Researcher: The target is a lineage-specific thermal regulator protein from the PVC group: MAPASFSSDLIRSCADMVILTVLRSRPMHGYDVLQSMGEFGDGQFRFKQGTLYPLLYRLEREGWIKSKWQVPETGKKRKVYSITAEGRRVLKQRTQQWERFSTSVNAILWEGKHE

The starting design is a 78-residue minibinder: NIDPDDLDYYADKFFRYADKKAKENGLTIDSVLGLSQKALQKFIDIFLKAVKNGEATDEFLNEAMKELVAALIAEALQ

In silico complex, binder last:
Amino acid sequence: MAPASFSSDLIRSCADMVILTVLRSRPMHGYDVLQSMGEFGDGQFRFKQGTLYPLLYRLEREGWIKSKWQVPETGKKRKVYSITAEGRRVLKQRTQQWERFSTSVNAILWEGKHE
Amino acid sequence: NIDPDDLDYYADKFFRYADKKAKENGLTIDSVLGLSQKALQKFIDIFLKAVKNGEATDEFLNEAMKELVAALIAEALQ
């Protein structure tokens, strides 16, 4: 049985962390970022097709990722995105905050289940 | 033909064109694209649909880009 995907609002709330985590593993094209995210959570963690690139542009303007053009021998040039030192710092901060937040929320939602 | 791997190229082209037109009209890119940047999302959806349906050409995508940005600029100046 294939579970339903998470709501767009839930995915957007952690999108920065997810995108930065994917790009921390290796530099990649934007389309590959989309594919990599779709592999999480038994396919439940999927971005809508048109959601990713506005987020990539925002993260680049913040200085958390950077891009360079890769010019193939044939075909159109593509951007390769990579995480920056500032992006790694922000990801660490956001991940630590998320851990505390999610632990607290779970404690409230499942009173007596605090693991 | 244009395929999904060309998304980066056309998405960047859209963003740069929108930025250029925003500046020409005394606007910020954020005011043109909106708080959620749904305009870029809409363009990317147009691109992906056109590729899927075998309708994507450089001419089609450039015209779609220009039409969408013109509408966004007009809305932002309202």

How does it sit?

Modeller: Its first helix lies against target Tyr53, Tyr57, Trp69 and the basic stretch from Lys76 to Lys79. Its second covers the target helix around Gly50 and Pro54. All structures and outcomes here are computed and would need experimental confirmation.

Researcher: In the binder's first helix, Phe15 rests on target Tyr57. Does leucine in its place improve binding, or is it a liability?

Modeller: It greatly improves predicted binding and becomes the running best. The pose shifts, and leucine touches target Tyr53, Pro54 and Tyr57, while binder Asp8 gains a salt bridge to target Arg78. The smaller side chain probably seats better.

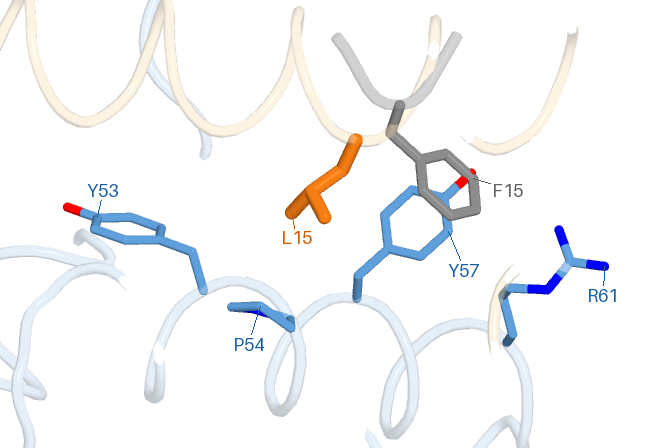
Leucine (orange) in place of Phe15 (gray), with target Tyr53, Pro54 and Tyr57 (blue). Here and below, any dashes link polar atoms that lie close in one sampled model; the text counts only contacts that most of the models share.

Researcher: Binder Asp8 also hydrogen-bonds to target Tyr31 and Tyr53, Gln41 bonds to target Gly50, and Lys23 has no steady partner. Does a mutant with lysine, serine and glutamine in their respective places lose affinity?

Modeller: Yes, predicted affinity falls sharply, and no reliable pose emerges. Lysine may repel target Arg78, though the replacements aren't separated.

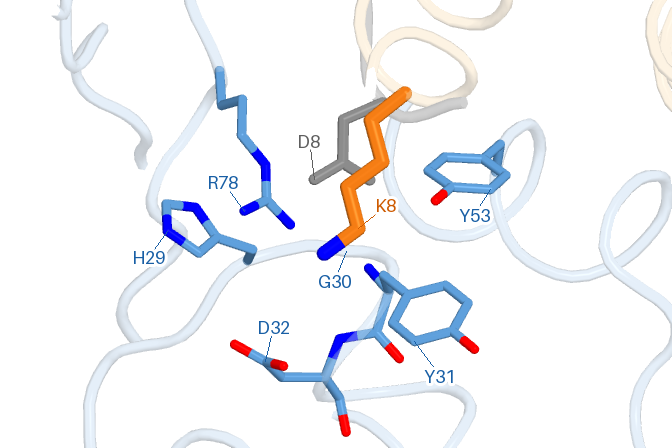
Lysine in place of Asp8, overlaid on the earlier pose near target Tyr53 and Arg78.

Researcher: Second-helix Leu40 touches target Gly50 and Pro54. How does histidine there affect binding strength?

Modeller: Predicted strength is about the same, so leucine stays. Histidine meets target Tyr53 and Pro54, apparently an even trade.

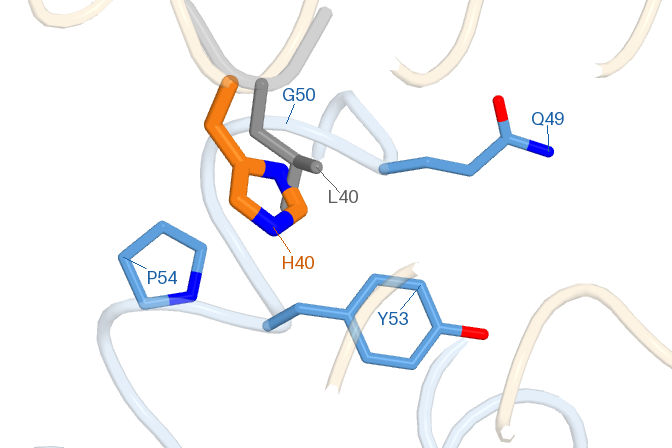
Histidine in place of Leu40, near target Tyr53 and Pro54.

Researcher: Binder Asp5 pairs with target Arg78. Does serine there, with histidine in place of Lys23 and lysine in place of Gln41, help or hurt?

Modeller: It hurts predicted binding. Serine loses the salt bridge and lysine the bond to target Gly50; either loss could matter.

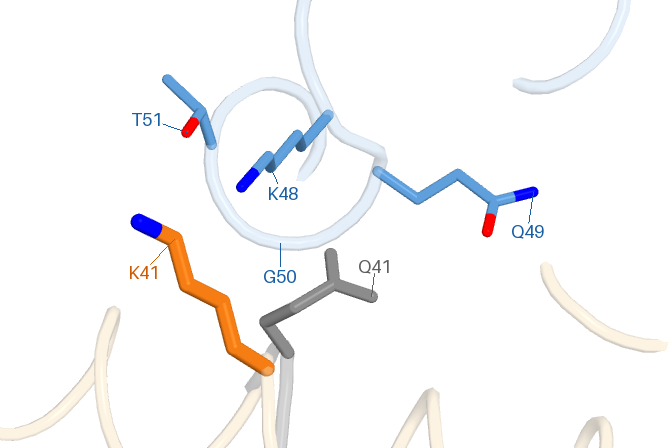
Lysine in place of Gln41, near target Lys48 and Gly50.

Researcher: Binder Tyr10 leans on target Lys76. Does glutamine there cost affinity?

Modeller: No, predicted affinity is preserved, though the replacement isn't kept. Glutamine finds no lasting partner, suggesting that contact is dispensable.

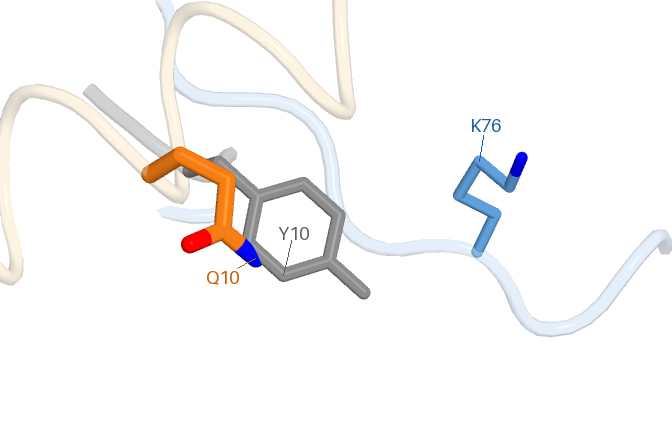
Glutamine in place of Tyr10, with target Lys76.

Researcher: Binder Ile29 touches target Tyr57. What is the impact of valine there, with leucine in place of Asp8 and asparagine in place of Gln41?

Modeller: Computed binding strength drops steeply. Valine meets target Arg61, and asparagine keeps the Gly50 bond. Leucine touches target Tyr53 and Lys79 but cannot make aspartate's polar bonds, a plausible contributor.

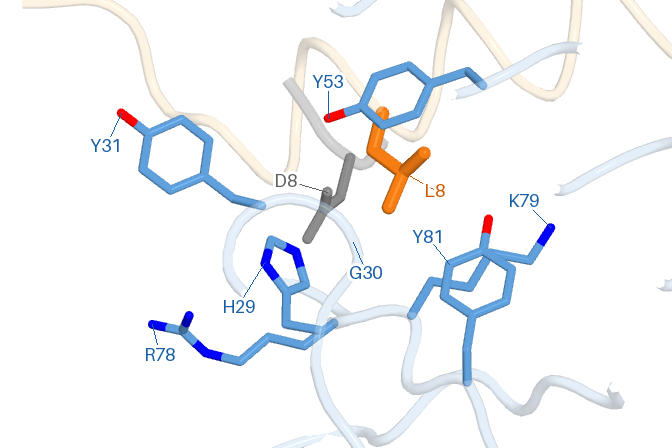
Leucine in place of Asp8, near target Tyr53, Arg78 and Lys79.

Researcher: Is alanine alone in place of Asp8 an improvement or a liability?

Modeller: A predicted liability. Alanine still touches target Tyr53, so the missing hydrogen bonds and salt bridge probably explain it.

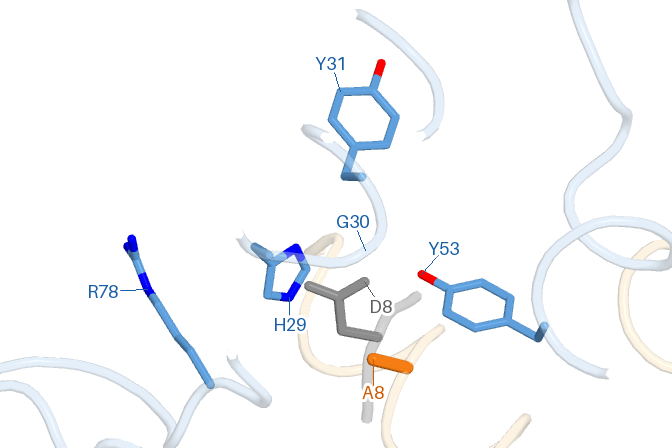
Alanine in place of Asp8, near target Tyr31, Tyr53 and Arg78.

Researcher: Binder Arg16 grazes target Tyr57. Does a mutant with lysine there, phenylalanine in place of Leu15 and serine in place of Leu40 lose affinity?

Modeller: Yes, the modelled loss is large. Phenylalanine misses target Tyr53, serine retains only Pro54, and lysine has no stable contact. Undoing the earlier leucine gain likely contributes.

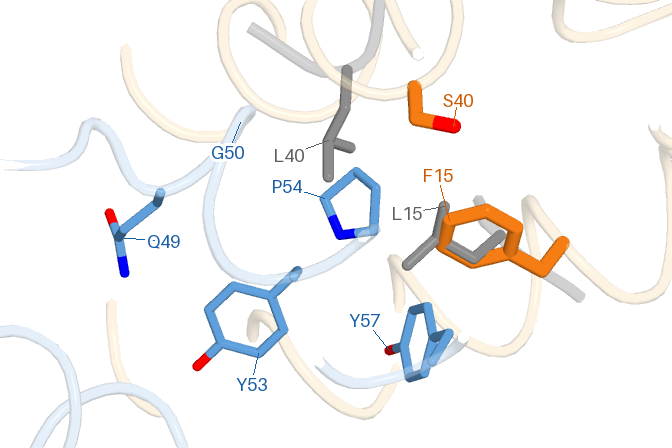
Phenylalanine in place of Leu15 and serine in place of Leu40, around target Pro54.

Researcher: Binder Asp12 touches target Trp69 and pairs with Lys79. What does leucine there do, with glutamine in place of Asp5 and tyrosine in place of Lys23?

Modeller: Expected binding hardly changes, and none is kept. Leucine lies against target Lys79, glutamine hydrogen-bonds to Arg78, and tyrosine stays free. Neither replaced acid seems essential.

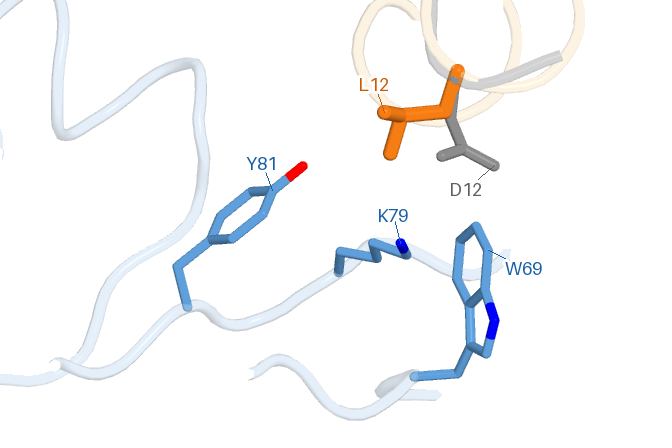
Leucine in place of Asp12, near target Trp69 and Lys79.

Researcher: Does arginine in place of Asp8, the partner of target Arg78, help or hurt?

Modeller: It badly hurts predicted binding, leaving no dependable pose. A positive charge probably clashes with this basic patch.

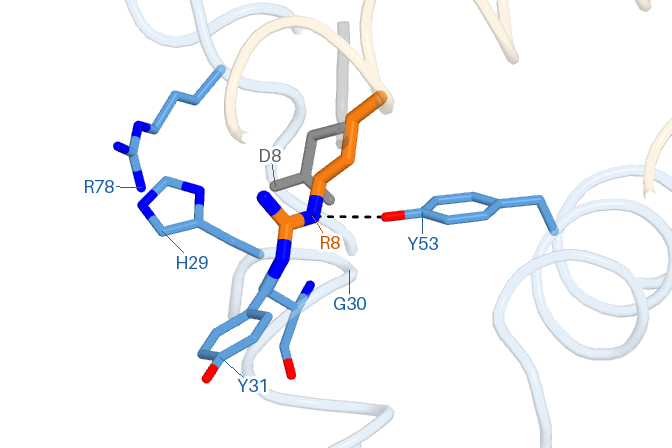
Arginine in place of Asp8, with target Tyr53 and Arg78.

Researcher: Binder Tyr9 rests against target Lys76 and Lys77. Does the mutant with arginine there lose affinity?

Modeller: No, it gains predicted affinity and becomes the running best. Arginine only brushes target Trp69 and Lys77, which doesn't explain the gain. New contacts from binder Asn1 and Asp5 to target Lys76 may contribute.

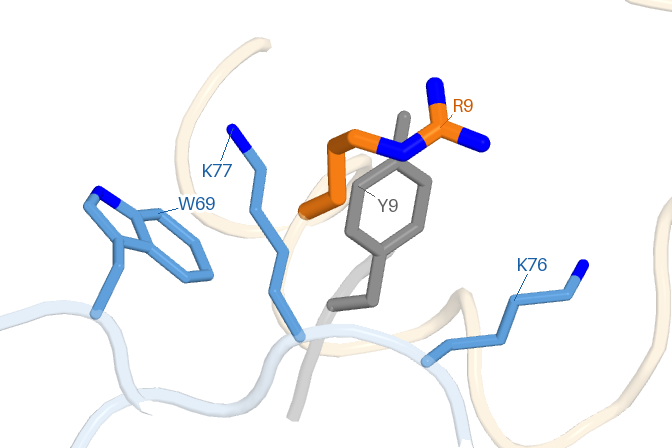
Arginine in place of Tyr9, near target Trp69, Lys76 and Lys77.

Researcher: Binder Asp3 grazes target Lys76, Gln41 meets target Lys48 and Gly50, and Ile44 touches target Gln49. How do leucine, isoleucine and tyrosine in their respective places affect binding?

Modeller: Predicted strength decreases greatly, with no trustworthy pose. Losing glutamine's hydrogen bond or crowding in tyrosine could be responsible.

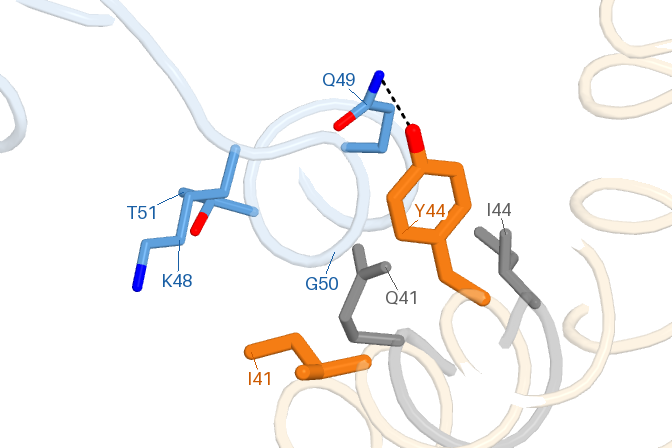
Isoleucine in place of Gln41 and tyrosine in place of Ile44, with target Gln49 and Gly50.

Researcher: Binder Gln37 touches target Gly50 and Pro54 and bonds to the Thr51 backbone. Is glutamate there an improvement or a liability?

Modeller: A predicted liability, despite a salt bridge to target Arg12 and a hydrogen bond to Thr51. The backbone bond disappears, perhaps because glutamate lacks the amide's hydrogen donor.

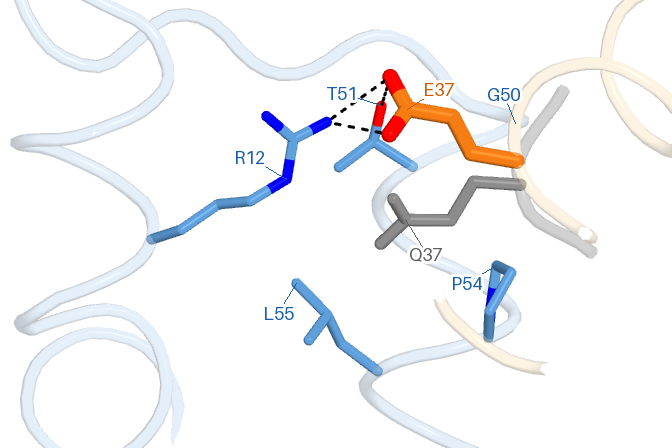
Glutamate in place of Gln37, near target Arg12 and Thr51.

Researcher: Does threonine in place of Asp12, which pairs with target Lys79, cost affinity?

Modeller: No, computed affinity holds, though aspartate stays. Threonine still touches target Trp69 and hydrogen-bonds to Lys79, apparently an adequate substitute.

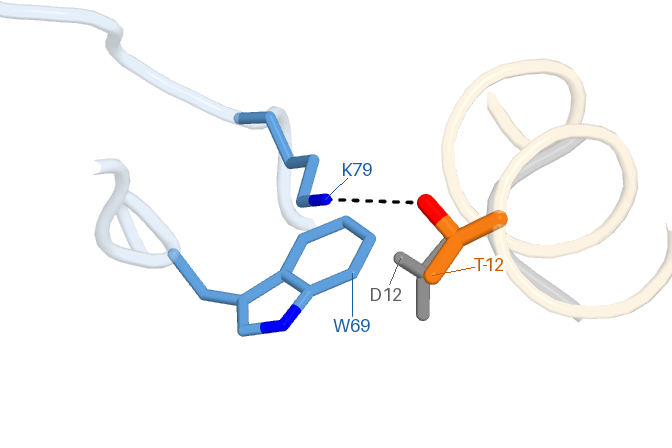
Threonine in place of Asp12, near target Trp69 and Lys79.

Researcher: Binder Asp8 now engages target Tyr53, Trp69, Arg78 and the Lys79 backbone. What is the impact of glutamate there?

Modeller: Predicted strength is essentially unaffected, and the running best stands. Glutamate keeps the salt bridge and backbone bond, so charge seems to matter more than length.

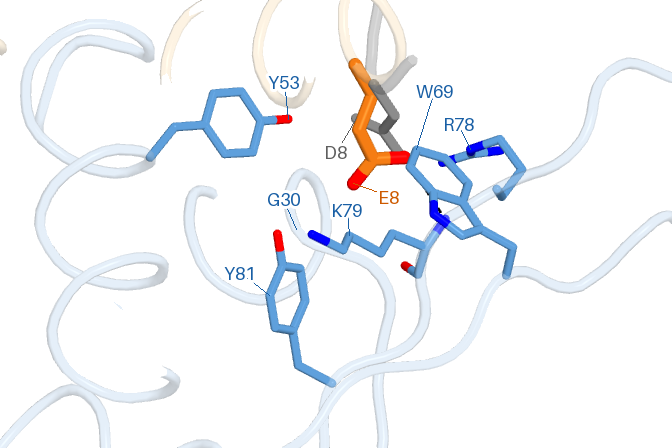
Glutamate in place of Asp8, near target Tyr53, Arg78 and Lys79.

Researcher: In the binder's second helix, Asp30 touches target Arg58 near Glu62, Ser36 grazes target Pro54, and Leu48 has no steady partner. Do asparagine, valine and tyrosine in their respective places help or hurt?

Modeller: Together they improve predicted binding and become the running best. Asparagine keeps target Arg58 without a like charge beside Glu62, valine nestles against Pro54, and tyrosine hydrogen-bonds to Gln49. Any of these could help.

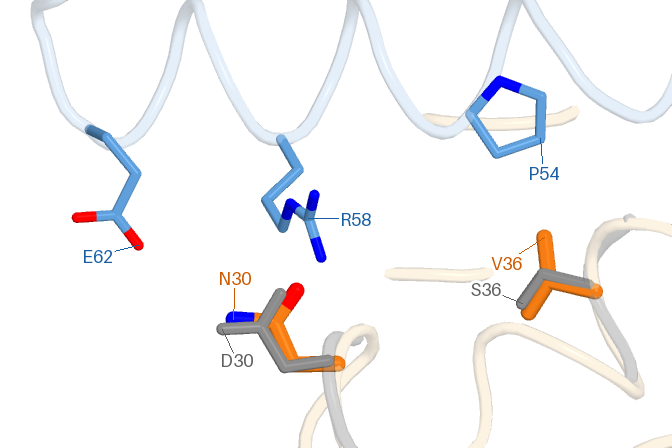
Asparagine in place of Asp30 and valine in place of Ser36, near target Pro54, Arg58 and Glu62.

Researcher: Binder Asp19 bonds to target Tyr57 and pairs with Arg61. Does glutamate there lose affinity?

Modeller: No, modelled affinity is preserved, probably because both interactions survive. Aspartate stays.

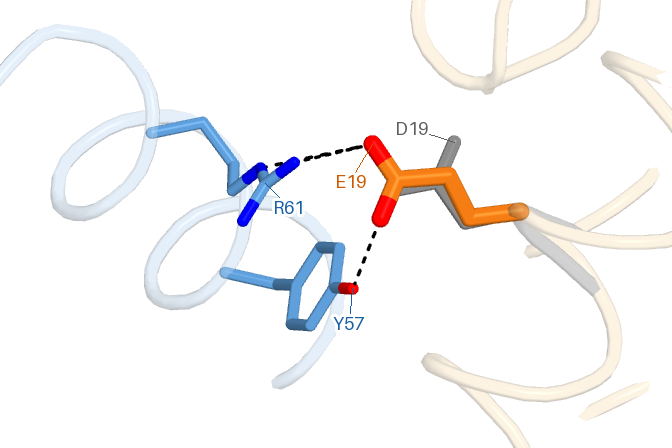
Glutamate in place of Asp19, near target Tyr57 and Arg61.

Researcher: Binder Lys23 now sits near the like-charged target Arg61. How does aspartate there affect binding?

Modeller: Predicted strength barely moves, so lysine stays. Aspartate makes no consistent contact, suggesting a peripheral position.

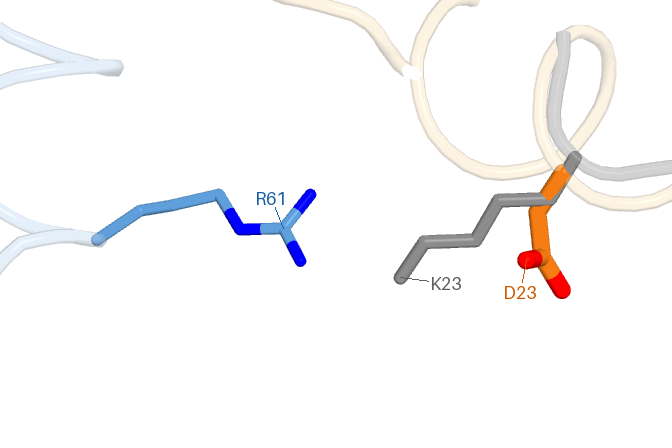
Aspartate in place of Lys23, with target Arg61.

Researcher: Which design is best overall?

Modeller: The one carrying Arg9, Leu15, Asn30, Val36 and Tyr48, with a confidently modelled interface and far better predicted binding than the start: NIDPDDLDRYADKFLRYADKKAKENGLTINSVLGLVQKALQKFIDIFYKAVKNGEATDEFLNEAMKELVAALIAEALQ

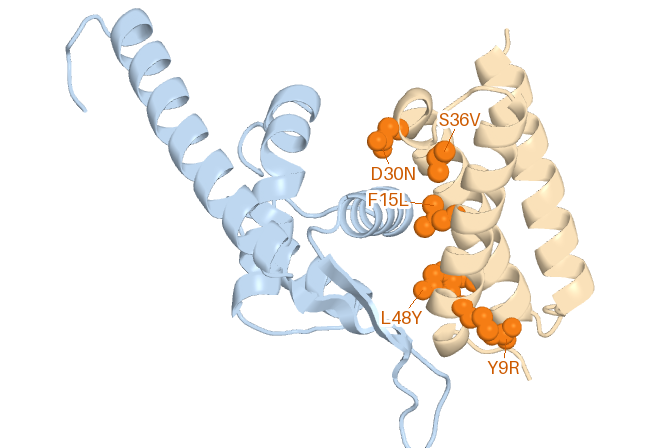
The final complex, with the target pale blue, the binder pale orange and changed side chains as orange spheres.

Researcher: What does this target want from a binder?

Modeller: The predictions favor an acid at binder position 8, facing target Arg78, and leucine over phenylalanine at 15, against target Tyr53, Pro54 and Tyr57. They prefer arginine to tyrosine at 9, and favor binder Asn30, Val36 and Tyr48 as a set. Glutamines at 37 and 41 bond to the target backbone, though the case for 41 rests on combined replacements. Binder positions 10, 12 and 23 look tolerant. Avoid positive or nonpolar side chains at 8 and glutamate at 37.